The target is a CheY chemotaxis protein, or a CheY-like receiver domain, from Algoriphagus.

Target sequence: MAIKRILILDDDPISILISKKRLEAEGILNDEIAYESFTDPKEAISFFQNREEENYYDFLLLDINMPEIDGFQFLNRIEPLKPKNLKVFLLSSSISPNHIEIATQYSLIKHQFTKPLDENNLRIFKTHFNME

Starting nanobody, numbered sequentially along its chain: QVQLVESGGGLVQPGGSLRLSCAASGFTSSPYWMGWYRQAPGKQRELVARFESDGYTNYADSVKGRFTISGDNAKNTVYLQMNSLKPEDTAVYYCNAVGRSPSDPGDLTSYWGQGTQVTVSS

Here is the predicted structure of the unmutated complex.
Amino acid sequence: MAIKRILILDDDPISILISKKRLEAEGILNDEIAYESFTDPKEAISFFQNREEENYYDFLLLDINMPEIDGFQFLNRIEPLKPKNLKVFLLSSSISPNHIEIATQYSLIKHQFTKPLDENNLRIFKTHFNME
Amino acid sequence: QVQLVESGGGLVQPGGSLRLSCAASGFTSSPYWMGWYRQAPGKQRELVARFESDGYTNYADSVKGRFTISGDNAKNTVYLQMNSLKPEDTAVYYCNAVGRSPSDPGDLTSYWGQGTQVTVSS
Repeated sequence: MAIKRILILDDDPISILISKKRLEAEGILNDEIAYESFTDPKEAISFFQNREEENYYDFLLLDINMPEIDGFQFLNRIEPLKPKNLKVFLLSSSISPNHIEIATQYSLIKHQFTKPLDENNLRIFKTHFNME
Repeated sequence: QVQLVESGGGLVQPGGSLRLSCAASGFTSSPYWMGWYRQAPGKQRELVARFESDGYTNYADSVKGRFTISGDNAKNTVYLQMNSLKPEDTAVYYCNAVGRSPSDPGDLTSYWGQGTQVTVSS
């Protein structure tokens, strides 16, 4: 049976820590859940190129605003890999109509959240997380 | 202020070729990517090809090997060379660009052209 894994890609280590702590406080991230984080989108791309898809259900929290390669450009790199067992959740400082419109171009994206993760966003995340 | 101007559509026989062009104006910095989507009657709009500012390209499976996207970042222009055209390629082809808004450079914005008709029929 595949193991659930939470992934965070965000160029800001403080944002990563805040998100991790909120997932832990809600019991979503615990000792039975695998976890990885990345501050560099190039390292994350390499990770997805080599991941063992059959062993994991991956839930990626993806920052939109990153230097050099933003979150949508990251998705442009991994979509051709036709990834299996992957759900993406965008995470941004604000929700704009432009980002919502762009996000409709990506079937991997399940929802867009604002930073920091609040109770409503965590409830929505749990719905997707518990389906696997 | 941002404008996308498409050209090159038309009527062509099966097996023929067309070259689409899209020029973007009004950006204060080059778009992060440009691309082509298409929409046939009664169908949803679908990605055809994407060209990123660093030269990375992506294609829909249905067009791989037949279509080639290329770009000129200095002119904010993208081209779609369409070879071996089939009746199922008949659609309105829309240029898309994603980049920083001139009025709000901190935000990414998606821009669309008016569309150009491609008809593949004998």

Nothing was measured: every structure and every effect on binding is a model's prediction.

Problem. What happens when the binder takes R50K in CDR2 together with V98P in CDR3?

Solution. The pair is predicted to be strongly deleterious. Arg50 hydrogen-bonds to target Asn76 and forms a salt bridge with Glu79, while Val98 only grazes target Ile102. The mutant cannot be placed reliably. Lysine's shorter reach or proline's backbone constraint could be responsible.

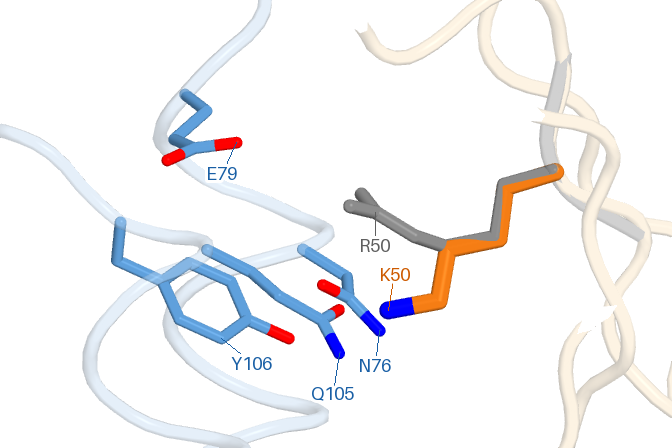
R50K overlaid on the earlier pose near target Asn76 and Glu79, with the old side chain gray, the new orange and target residues blue. These views use one predicted model apiece and draw its polar contacts as dashes; the text goes by what most predictions agree on, which may be fewer bonds.

Problem. What does R50N do alone?

Solution. Computed binding goes down sharply, and no trustworthy pose emerges. Short, uncharged asparagine cannot replace the salt bridge to target Glu79, which this starting design may depend on.

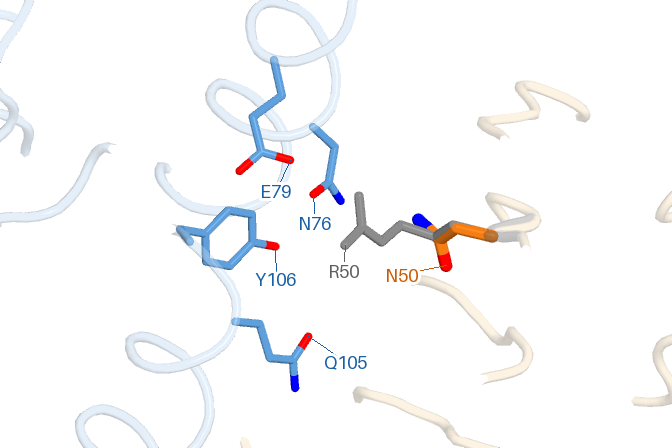
R50N overlaid on the earlier pose near target Asn76 and Glu79.

Problem. How does Y56F, which removes a hydroxyl in CDR2, fare?

Solution. It is predicted to be beneficial and becomes the running best. Tyr56 lies against target Arg77; phenylalanine keeps that contact and adds Pro80, although binder Tyr32 eases away from target Asp70 and Gln73. A plain ring may suit the nonpolar parts of arginine and proline better.

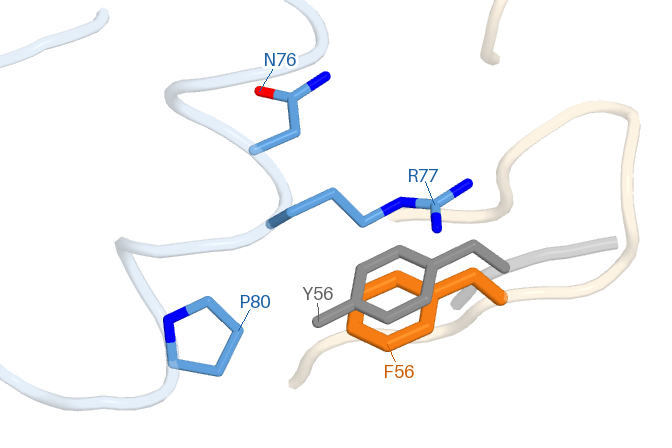
Y56F with target Asn76, Arg77 and Pro80.

Problem. With Phe56 in place, what is the effect of N58R in CDR2?

Solution. Computed binding goes far down. Asn58 rests against target Pro80, whereas the mutant has no dependable placement. A long, charged side chain may be hard to accommodate here.

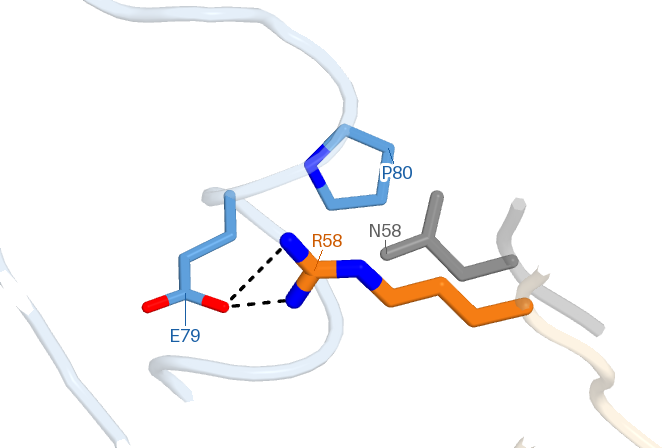
N58R with target Glu79 and Pro80.

Problem. What follows from F56M, which swaps the ring for a flexible chain?

Solution. The substitution is predicted to be severely deleterious. Phe56 covers target Arg77 and Pro80, but with methionine the model cannot settle on a complex. Flat, rigid shape probably matters beyond hydrophobicity.

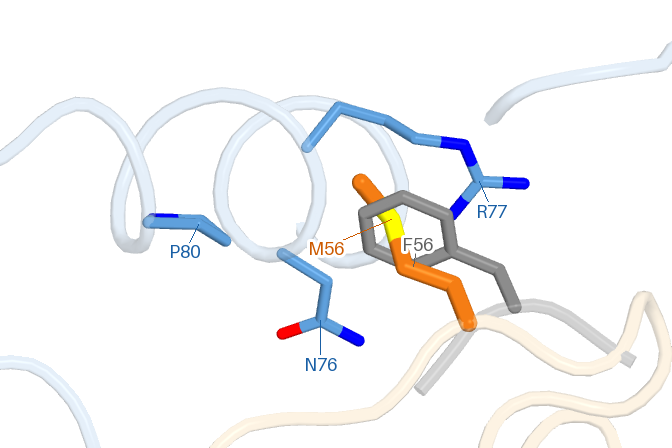
F56M with target Asn76, Arg77 and Pro80.

Problem. How does N58S compare with the running best?

Solution. It is predicted to be neutral, so Asn58 stays. Serine touches target Pro80 just as asparagine does, suggesting that a small polar residue suffices.

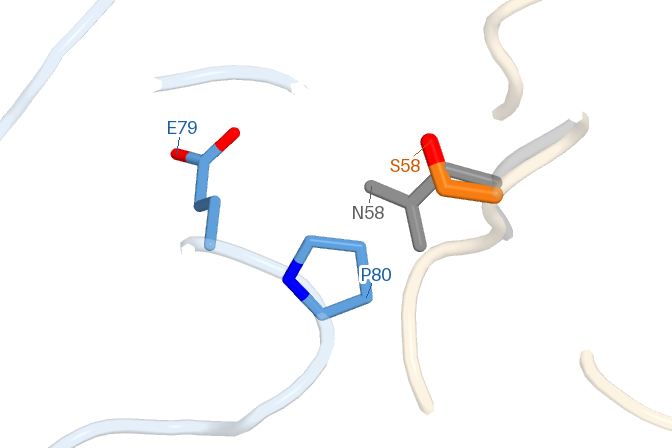
N58S with target Glu79 and Pro80.

Problem. What do Y32H in CDR1 and L108Y in CDR3 do together?

Solution. Computed binding goes up, and both are carried forward. His32 settles against target Gln73, which Tyr32 only brushed. Leu108 touched target Phe72 and Ile102; Tyr108 also reaches Ile64, Asp70 and His99, hydrogen-bonding to Asp70 and, through the backbone, to Asn98. Tyrosine suits such a mixed nonpolar and polar patch, but neither substitution can be credited alone.

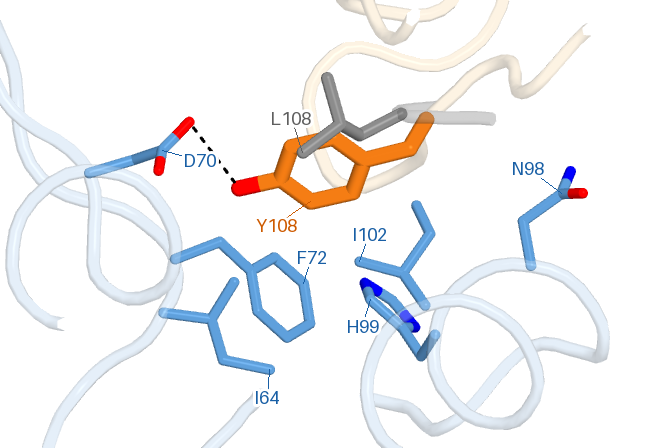
L108Y with target Ile64, Asp70, Phe72, Asn98, His99 and Ile102.

Problem. What comes of N96F, at the base of CDR3?

Solution. The predicted effect is neutral, and it is not kept. Phenylalanine presses against target Gln105, which asparagine scarcely reached, and binder His32 gains hydrogen bonds. However, binder Trp33 leaves target Phe72 and Gln73, and Ser110 loses its bond to target Glu101. Gains and losses may cancel.

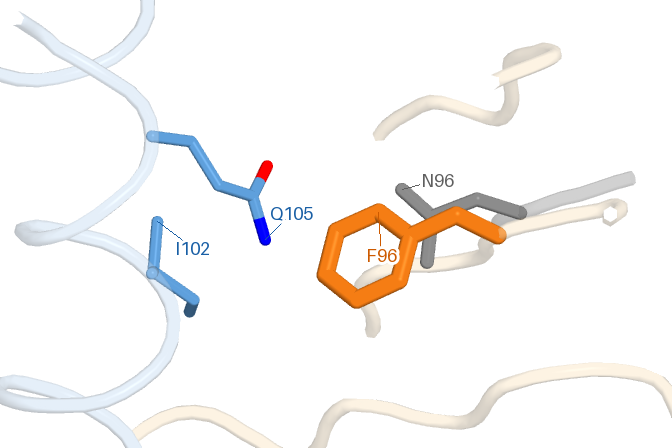
N96F with target Ile102 and Gln105.

Problem. How does a mutant combining F56I and Y108L fare?

Solution. Computed binding goes down. Ile56 still meets target Arg77, but Leu108 retains only target Asp70 and Phe72, without the hydrogen bonds Tyr108 made. Both positions lose an aromatic ring, so the cost cannot be assigned to either.

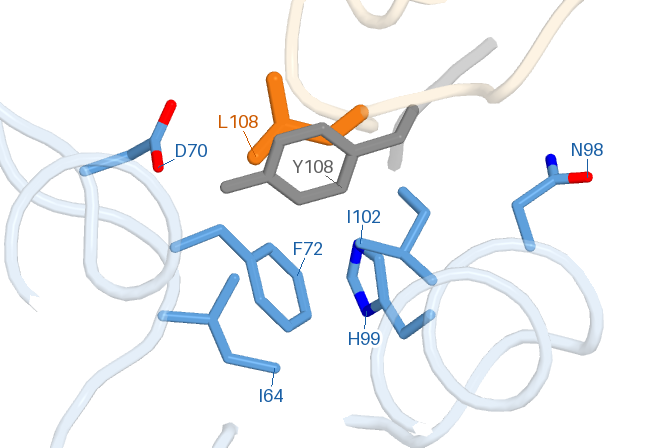
Y108L with target Ile64, Asp70, Phe72, Asn98, His99 and Ile102.

Problem. What is the effect of S110N in CDR3?

Solution. It is predicted to be beneficial and joins the running best. Serine and asparagine both hydrogen-bond to target Glu101 and lie against Ile102, so the contacts do not explain the gain.

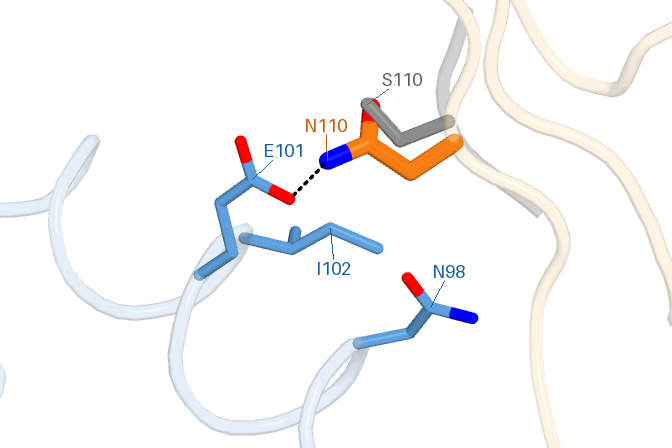
S110N with target Asn98, Glu101 and Ile102.

Problem. What happens when G106S adds a side chain in CDR3?

Solution. Computed binding holds about level, and Gly106 stays. Either residue bonds to target His99 through the backbone, which may be why the small addition matters little.

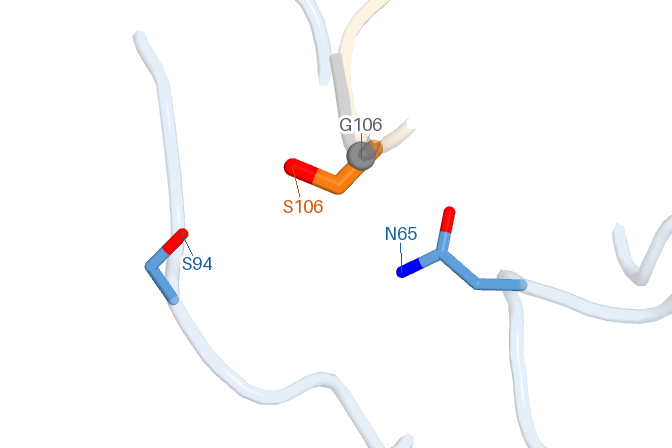
G106S with target Asn65 and Ser94.

Problem. What does E52N do in CDR2?

Solution. It is predicted to be highly deleterious. Glu52 hydrogen-bonds to target Asn76 and forms a salt bridge with Arg77, and the mutant yields no credible pose. Asparagine is shorter and uncharged, so reach, charge or both are probably needed.

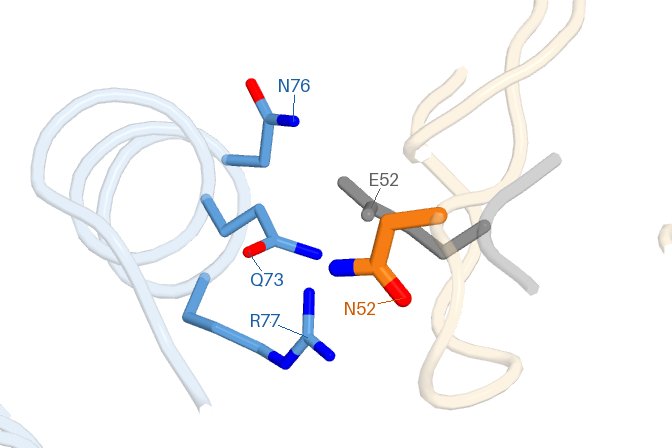
E52N overlaid on the earlier pose near target Gln73, Asn76 and Arg77.

Problem. How does W33I, a smaller side chain in CDR1, fare?

Solution. Computed binding goes up, giving a new running best. Trp33 touches target Phe72 and Gln73, isoleucine only Gln73. Meanwhile binder His32 gains a hydrogen bond to target Asp70, and binder Glu52 and Phe56 close onto target Gln73 and Asn76, respectively. Less bulk may let these neighbors seat better.

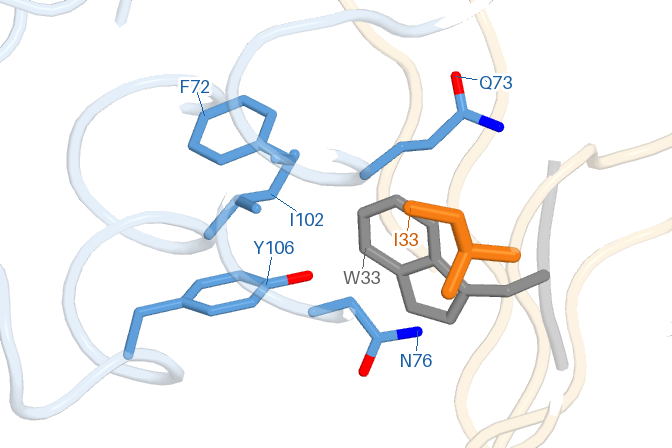
W33I with target Phe72, Gln73 and Asn76.

Problem. What follows from D107L in CDR3?

Solution. The mutant is predicted to be deleterious. Asp107 hydrogen-bonds to target Ser96, whereas leucine makes no lasting contact, and binder Arg100 stops packing against target Asp70. This site seems to prefer a hydrogen-bond acceptor.

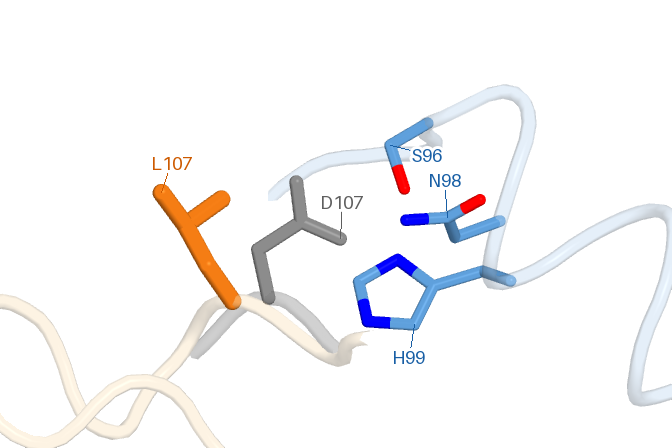
D107L with target Ser96, Asn98 and His99.

Problem. What is the effect of F56L?

Solution. Computed binding goes down. Phe56 now lies across target Asn76 and Arg77, while leucine keeps only Arg77; binder Ile33 and Arg50 also lose packing. Like the methionine result, this suggests a preference for a flat ring.

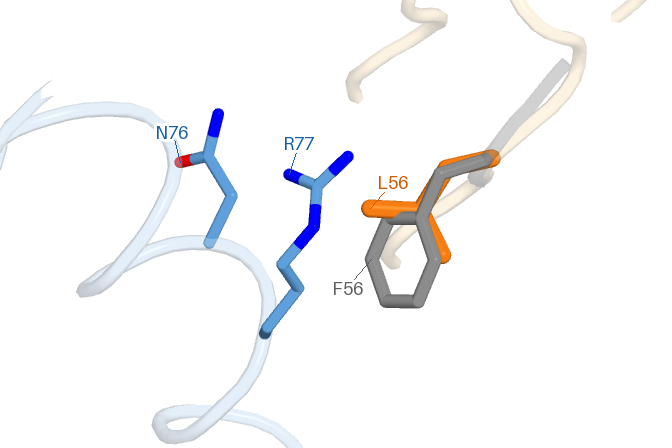
F56L with target Asn76 and Arg77.

Problem. What does R50N do in the current running best?

Solution. Here it is predicted to be neutral, and Arg50 stays. Arginine bonds to target Asn76, Glu79 and the Gln105 backbone and leans on Tyr106; asparagine merely skims Asn76. The contacts do not explain this tolerance. Since the same substitution was very costly at the start, the intervening changes may have reduced reliance on Arg50.

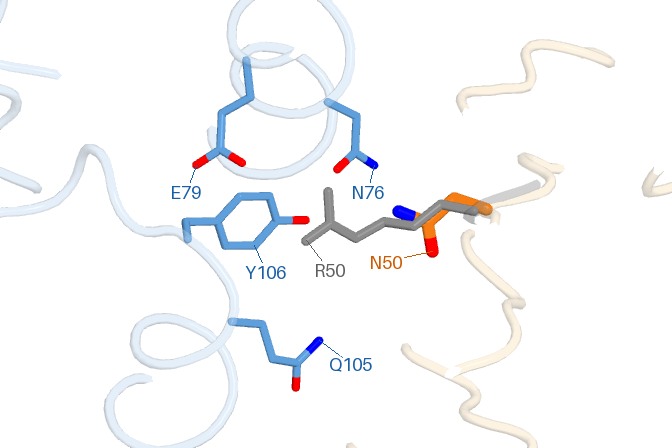
R50N with target Asn76, Glu79, Gln105 and Tyr106.

Problem. How does Y108N fare?

Solution. Computed binding is essentially unchanged, and Tyr108 stays. Asparagine gives up target Ile64, Asp70, Phe72 and Ile102, but keeps the backbone bond to Asn98 and adds a hydrogen bond to His99. Polar anchoring, which leucine lacked, may matter more here than broad packing.

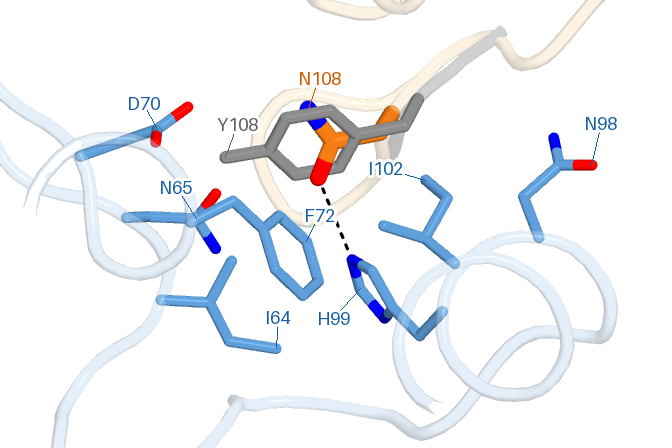
Y108N with target Ile64, Asp70, Phe72, Asn98, His99 and Ile102.

The best design carries Y32H, W33I, Y56F, L108Y and S110N. Its modelled interface is confident, and its predicted binding is far better than the start's.

Final sequence: QVQLVESGGGLVQPGGSLRLSCAASGFTSSPHIMGWYRQAPGKQRELVARFESDGFTNYADSVKGRFTISGDNAKNTVYLQMNSLKPEDTAVYYCNAVGRSPSDPGDYTNYWGQGTQVTVSS

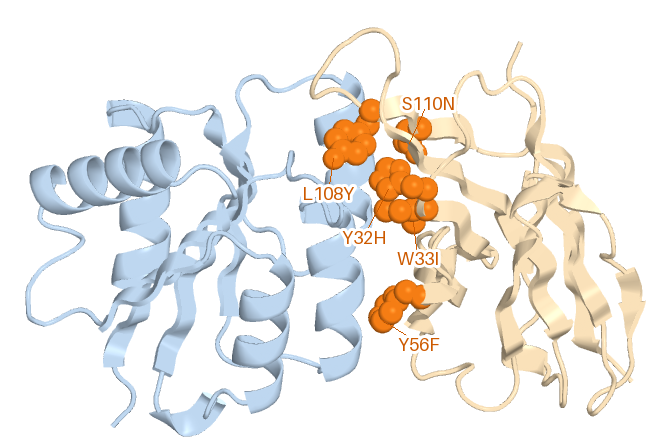
The final complex, with the target pale blue, the binder pale orange and side chains that differ from the start as orange spheres.

Along the target helix bearing Gln73, Asn76 and Arg77, the predictions favor glutamate at binder position 52 to pair with Arg77, phenylalanine at 56, a small polar residue at 58, and isoleucine over tryptophan at 33. Arg50 complements target Glu79, though the improved design tolerates asparagine there. Binder His32 bonds to target Asp70, but its separate worth is untested.

Around target Ser96 to Ile102, they favor hydrogen bonding from CDR3: aspartate at 107, tyrosine or asparagine at 108, and asparagine at 110 facing target Glu101. They argue against asparagine at 52, methionine or leucine at 56, arginine at 58 and leucine at 107, and against assuming that more contacts mean stronger predicted binding.